Nanobody replacements against a RelE/ParE family toxin

The target, a type II toxin-antitoxin system RelE/ParE family toxin from Pseudomonadota: MGTKPEVTRRLLVSESAEEDLRSISRYIATESDRATADAIRTGIISHCRRLADLPGTLGTERAELSPGLRSTPHKNYVMYFRYSGDRVEIVNVLDAHRDVAAHFSPQDDNG

The starting nanobody: QVQLQESGGGLVQPGGSLRLSCAASGTTSDDSTMGWYRQAPGKERELVASISSRGRTKYAESVEGRFTISRDNVKNTLYLQMNSLKPEDTAMYYCRDEFLYSWGQGTQVTVSS

The two are predicted to dock like this:
Amino acid sequence: MGTKPEVTRRLLVSESAEEDLRSISRYIATESDRATADAIRTGIISHCRRLADLPGTLGTERAELSPGLRSTPHKNYVMYFRYSGDRVEIVNVLDAHRDVAAHFSPQDDNG
Amino acid sequence: QVQLQESGGGLVQPGGSLRLSCAASGTTSDDSTMGWYRQAPGKERELVASISSRGRTKYAESVEGRFTISRDNVKNTLYLQMNSLKPEDTAMYYCRDEFLYSWGQGTQVTVSS
């Protein structure tokens, strides 16, 4: 076997994931304060980066939601992501109690 | 922390062109939505153009057809090509990383007749 998995993947952040983080930050800032919102946002970003940095394939397969989709929890949130070559795409960051089946409609929007 | 540094601003005549650059440092291996914003004296900061991690672009109506946003993910550099410049485009231009909520310090663009 060739090279060991020392390679870090590039983190690709979707527009949907960016909007999710914006909504989370807004919600927490309203319900608590800006400092708490910033800390939670920073924690989520750090865990997204770890998905790209750690070797192997992480998280739980969620193909029933969308092809190739995986998920991993972080506190009250679940990060949804996909491996694609040398990249990890962050697809969404949703509340752990959200009805995700409706969110990941089988409607095809990929090319 | 990511550090963003804009360059390429300056003084230009109406109808002229400028190319702004935004170099990102302190963050590697990340592709996120990047945007150019501008703020003219006495006005609110407004989005000029954005480009998503997959290359999807959006433009403010006032600049569509004249400005082009692009990025080089190898160099971690964001660009704004500004053509057919008008006095109304005079502003401080900022780049922003929409994932990290980080801003550059800005570069001045002045279009004077």
């Amino acid at each position: 076997m060739g090279t060991k998995p020392e390679v870090t993947r590039r983190l690709l952040v979707s527009e949907s994931a960016e909007e999710d983080l914006r909504s989370i930050s807004r919600y927490i800032a309203t319900e608590s304060d800006r400092a708490t919102a910033d800390a939670i946002r920073t924690g989520i970003i750090s865990h997204c980066r770890r998905l790209a940095d750690l070797p192997g394939t992480l998280g739980t397969e969620r193909a029933e939601l969308s092809p190739g989709l995986r998920s991993t929890p972080h506190k009250n949130y679940v990060m949804y992501f996909r491996y694609s070559g040398d990249r990890v795409e962050i697809v969404n960051v949703l509340d752990a109690h959200r009805d995700v089946a409706a969110h990941f409609s089988p409607q095809d929007d990929n090319g | 922390q990511v550090q963003l540094q804009e360059s390429g601003g300056g003084l230009v005549q109406p109808g002229g062109s400028l190319r702004l650059s935004c170099a990102a440092s302190g963050t590697t291996s990340d592709d996120s939505t990047m945007g150019w914003y501008r703020q003219a004296p006495g006005k609110e900061r407004e989005l000029v153009a954005s480009i998503s991690s997959r290359g999807r672009t959006k433009y403010a109506e006032s600049v569509e057809g004249r400005f082009t946003i692009s990025r080089d993910n190898v160099k971690n550099t964001l660009y704004l090509q500004m053509n057919s410049l008008k006095p109304e485009d005079t502003a401080m231009y900022y780049c922003r990383d929409e994932f990290l909520y980080s801003w550059g310090q800005g570069t001045q663009v002045t279009v004077s007749s």

Numbering is sequential along each chain, not by an antibody scheme. Structures and outcomes alike are computed, so prediction rather than experiment decides every round.

The site combines a target strand, Arg10 to Val13, with helices bearing Glu15, Glu18, Leu21, Arg41, Ile45 and Arg49. The nanobody's CDR1 pairs backbone to backbone with the strand, CDR2 forms salt bridges to target Glu15 and Glu89, and CDR3 lays Phe99 against a largely hydrophobic patch. Each round modifies the best design so far, the incumbent.

1. S29D with Y101N is predicted to destabilize the complex greatly. In CDR1, Ser29 only grazes target Arg10 and Leu11, while CDR3's Tyr101 rests against target Arg22 and Arg41. Losing that ring may matter, but the variant has no reliable pose to inspect.

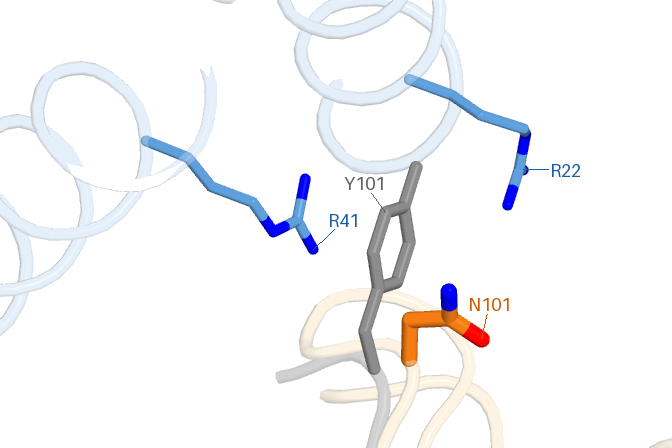
Y101N laid onto the incumbent's pose near target Arg22 and Arg41, with the old side chain gray, the new orange and target residues blue. In every panel, a dashed line is a polar contact in that particular model; a bond that most other predictions lack is treated as absent in the text.

2. F99W alone scores far below the incumbent. Phe99 contacts target Val13, Glu18, Leu21 and Ile45, and its backbone hydrogen-bonds to Arg41. The larger indole may be hard to accommodate in this design, though the uncertain pose leaves that a guess.

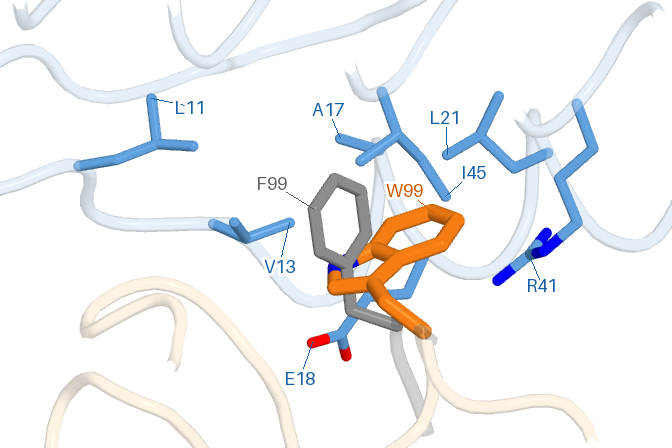
F99W laid onto the incumbent's pose, with target Val13, Glu18, Leu21 and Ile45.

3. With D30G, T33G and Y101N, predicted affinity falls sharply, and no dependable pose emerges. The glycines remove Asp30's salt bridge to target Arg49 and Thr33's side-chain hydrogen bond to target Glu18, and may loosen CDR1. The Tyr101 ring goes too, so the costs cannot be separated.

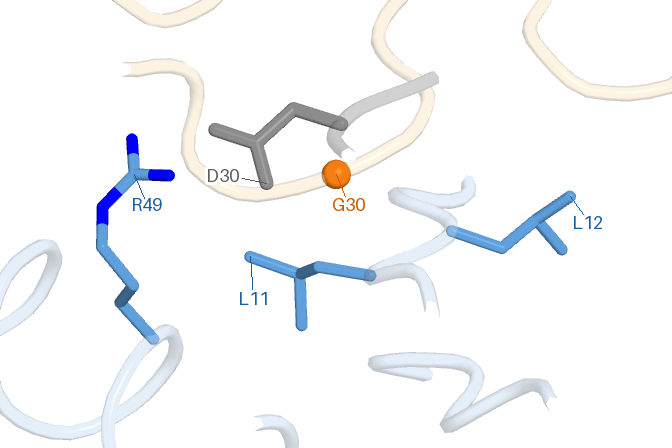
D30G laid onto the incumbent's pose, with target Leu11, Leu12 and Arg49.

4. D31G, S52R and Y101I are together predicted to weaken binding greatly. Asp31 pairs with the backbone of target Leu11 and Val13 and bridges to Arg10, while Ser52 sits against target Glu15. Glycine could make the pairing less stable, but the model cannot place this variant with confidence.

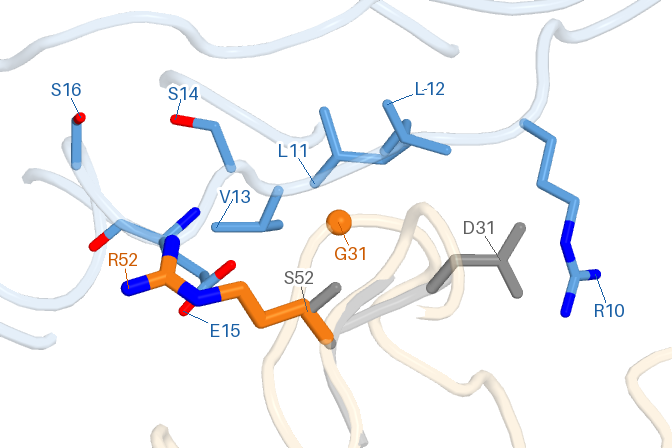
D31G and S52R laid onto the incumbent's pose, with target Arg10 to Ser16.

5. S32V is predicted to stabilize the complex greatly and becomes the incumbent. Both residues contact target Val13, but valine offers a nonpolar surface and favors extended backbone, either of which could help beside a strand. Nearby, Ser29 gains a backbone hydrogen bond to target Arg10, while Thr28 and Asn73 lose theirs to the target and Asp31 packs less against Arg10.

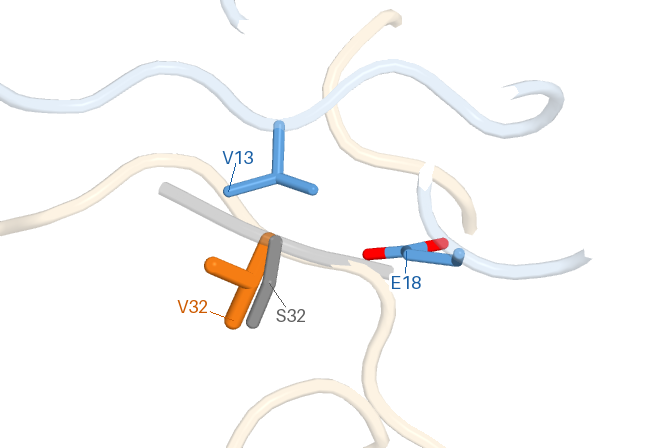
S32V with target Val13 and Glu18.

6. F99W with L100Y scores above the incumbent, and both are kept. Trp99 retains target Val13, Leu21, Ile45 and Cys48, trading Leu11 for Glu18; Tyr100 covers target Ile45 as leucine did. Tryptophan's different fate from round 2 suggests a dependence on Val32, Tyr100 or both.

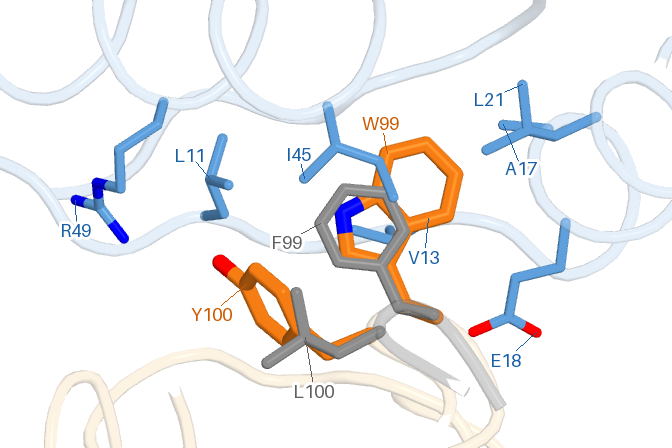
F99W and L100Y with target Val13, Glu18, Leu21 and Ile45.

7. Predicted affinity falls steeply with S52R, S53I and R56K in CDR2. Arg52 gains a salt bridge to target Glu15, but Lys56 fails to keep Arg56's, and Ile53 loses serine's hydrogen bond to the target's Val13 backbone. Asp31, Arg54 and Trp99 also lose contacts, suggesting a disturbance beyond the replaced residues.

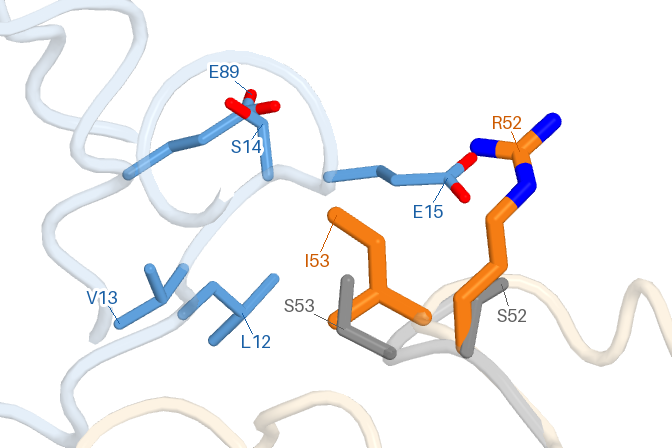
S53I and S52R with target Val13, Ser14 and Glu15.

8. S53V by itself is predicted to weaken binding. Valine still touches target Leu12 but cannot hydrogen-bond to the Val13 backbone, and neighboring Arg54 loses its packing on Leu12. As with isoleucine, grease seems a poor exchange for this hydroxyl.

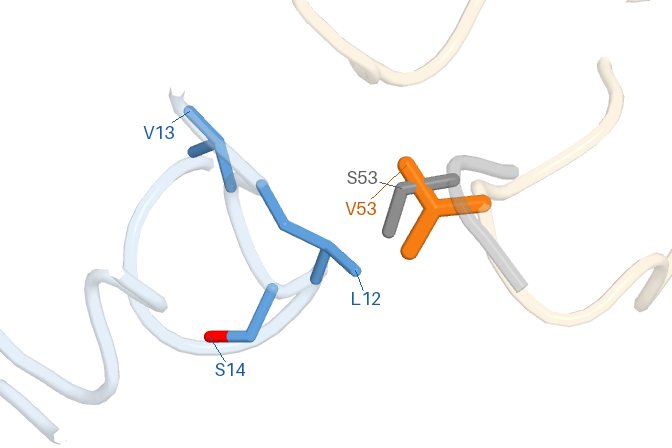
S53V with target Leu12, Val13 and Ser14.

9. D30S, T33V and S52R score far below the incumbent, without a trustworthy pose. Serine lacks the charge Asp30 offers target Arg49, valine lacks the hydroxyl Thr33 offers target Glu18, and arginine adds bulk beside target Glu15. Any of these could be responsible.

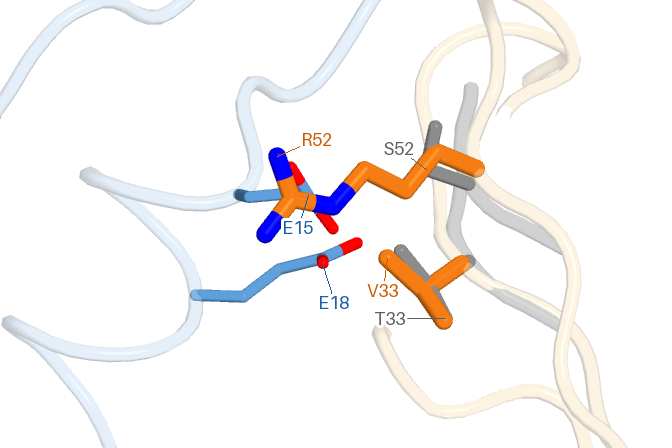
S52R and T33V laid onto the incumbent's pose, with target Glu15 and Glu18.

10. The combination D30N, D31S and Y101K is predicted to destabilize the complex severely. It removes the CDR1 acids that meet target Arg10, Arg49 and Arg87, and puts a positive charge where Tyr101 touched target Arg41. An electrostatic mismatch is plausible, though the pose is too uncertain to show it.

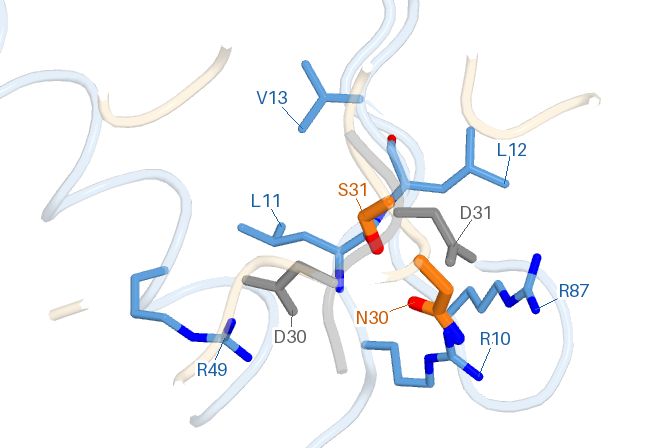
D31S and D30N laid onto the incumbent's pose, with target Arg10, Arg49 and Arg87.

11. With D31E, T57I and Y101G, predicted affinity rises, and all three carry forward. The CDR1 acids swap partners: the longer Glu31 reaches target Arg49 and keeps the backbone pairing with Val13, while Asp30 leaves target Leu11 for Arg10. Position 57 makes no lasting contact either way. Gly101 scarcely meets target Arg41, so the tyrosine is dispensable here. Glu98 now bridges to target Arg22, though the binder's Arg96 also comes near that like charge. No single replacement can claim the gain.

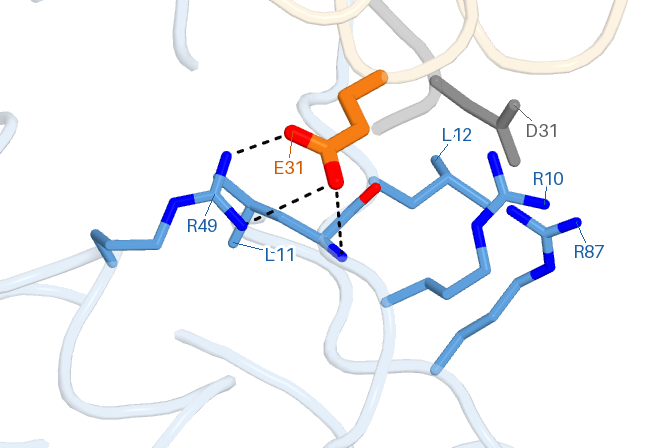
D31E with target Arg10, Leu11, Arg49 and Arg87.

12. V32F, R56K and K58M score below the incumbent. Phe32 still touches target Val13 and Lys56 keeps the salt bridge to target Glu15, but Met58 gives up Lys58's bridge to the same acid. That lost charge, or the bulk at 32, may explain the decline.

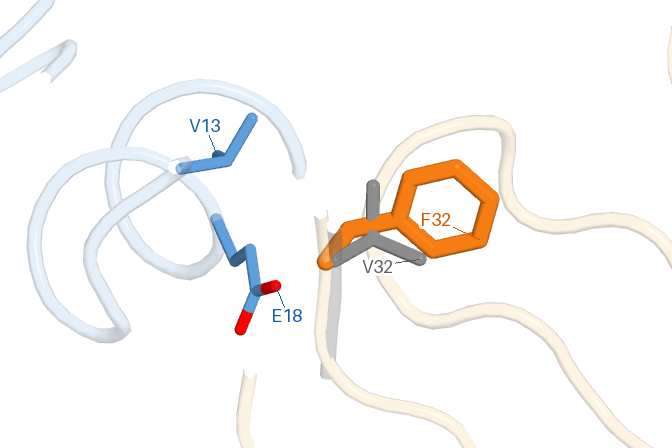
V32F with target Val13 and Glu18.

13. The reversion W99F is predicted to weaken binding. Phenylalanine keeps all of tryptophan's target partners except Ala17. This isolates position 99 and suggests that, in the present setting, the larger ring fills the patch better.

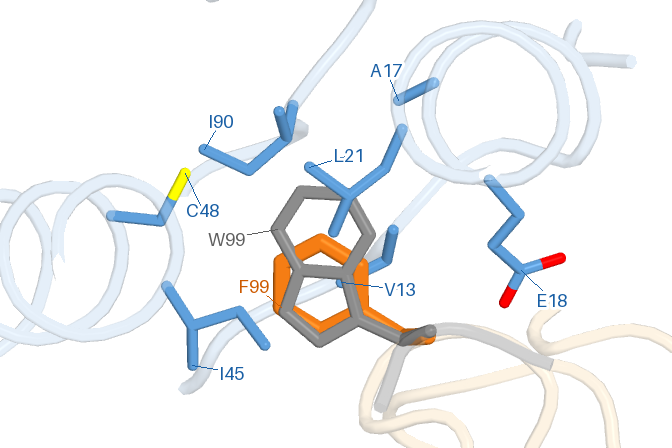
W99F with target Val13, Ala17, Leu21, Ile45 and Cys48.

14. Predicted affinity falls a long way with R54M, R56Y and G101D. The CDR2 salt bridges to target Glu89 and Glu15 vanish; Met54 merely brushes target Leu12, and Tyr56 finds no stable partner. Asp101 touches target Arg41, but Tyr100 loses its backbone hydrogen bond there. Removing two cations from an acidic surface is the likeliest cost.

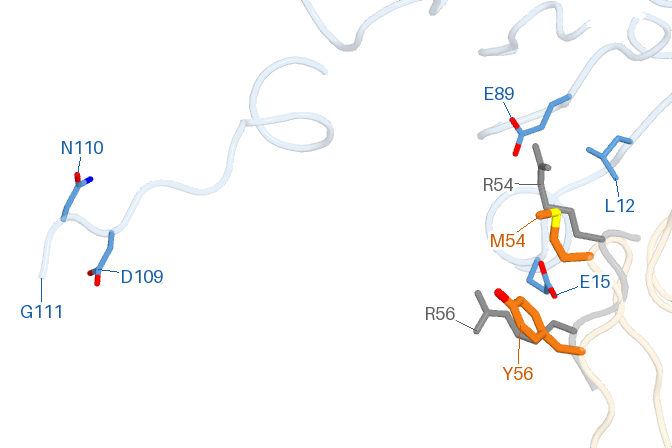
R54M and R56Y with target Leu12, Glu15 and Glu89.

15. T28N, E98S and W99F are predicted to destabilize the complex. Position 28 stays peripheral. Ser98 gives up the salt bridge to target Arg22 and gains a backbone hydrogen bond to Arg41 as Tyr100 loses one. Phe99 again misses target Ala17 and, given round 13, might account for the result alone.

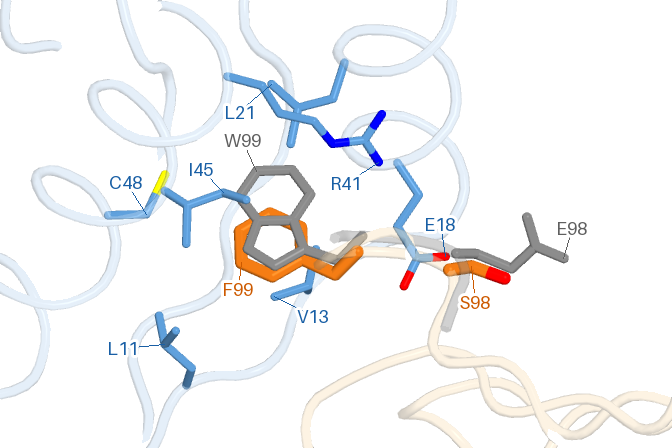
W99F and E98S with target Val13, Leu21, Arg41 and Ile45.

16. E31P scores far below the incumbent. Proline has neither an amide hydrogen nor a charge, and the position loses its hydrogen bonds to target Leu11 and Val13 and its bridge to Arg49. Asp30 takes over Leu11 and Arg49, which points to the broken backbone pairing as the main loss.

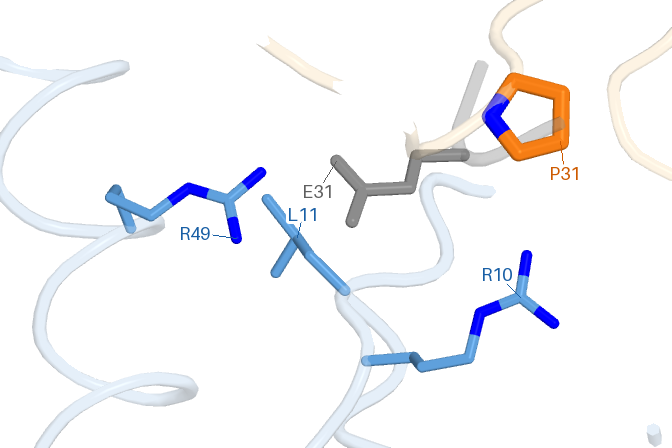
E31P with target Arg10, Leu11 and Arg49.

17. S29V, R96K and E98F are predicted to strengthen binding and are retained. Position 29 has no steady contact before or after. Lys96 avoids Arg96's close approach to target Arg22 and Arg41, while Phe98 exchanges the Arg22 salt bridge for packing against target Glu18. Reduced repulsion and new packing may both contribute.

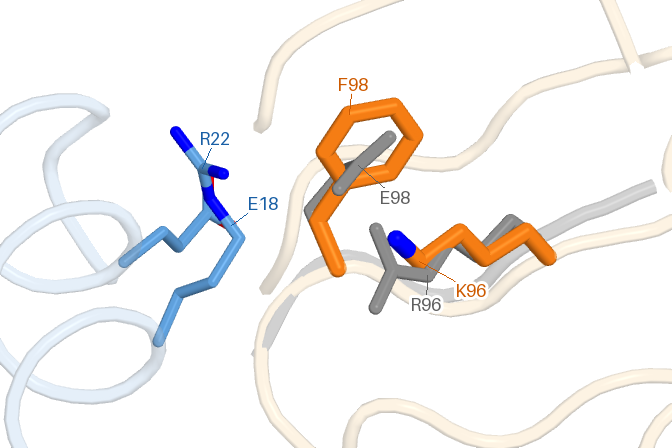
E98F and R96K with target Glu18 and Arg22.

The best design overall combines the replacements from rounds 5, 6, 11 and 17. It scores far above the start, with a confidently predicted interface.

Its sequence: QVQLQESGGGLVQPGGSLRLSCAASGTTVDEVTMGWYRQAPGKERELVASISSRGRIKYAESVEGRFTISRDNVKNTLYLQMNSLKPEDTAMYYCKDFWYGSWGQGTQVTVSS

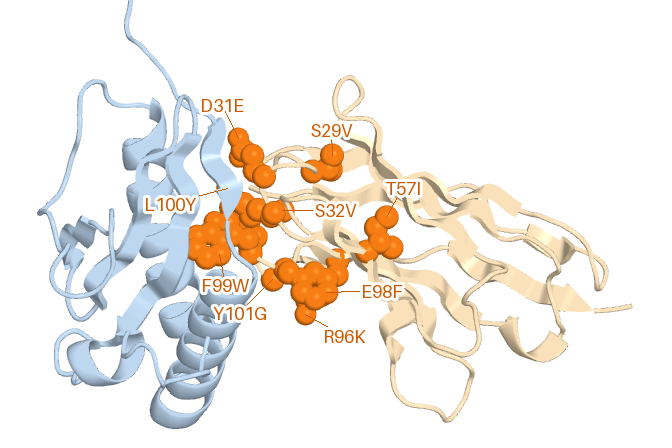
The final complex, target pale blue and binder pale orange, with side chains that differ from the start as orange spheres.

The predictions favor a binder that pairs CDR1 with the target strand. Position 31 should keep its backbone hydrogen bonding to target Val13, with acids at 30 and 31 facing target Arg10 and Arg49. Valine at 32 is the clearest single gain, and Thr33 supplies a hydroxyl to target Glu18. In CDR2, they favor serine at 53 for the target's Val13 backbone and arginines at 54 and 56 for target Glu89 and Glu15. In CDR3, they favor tryptophan at 99 on the patch around target Val13, Ala17, Leu21, Ile45 and Cys48, but only as tested alongside Val32 and Tyr100. The aromatics at 98 and 100 also pack against the target, though neither was tried alone.

The clearest things to avoid are proline at 31 and a branched hydrophobe at 53. Stripping the CDR1 acids or CDR2 arginines, or putting arginine at 52, also accompanies large predicted losses, although always in combination with other replacements.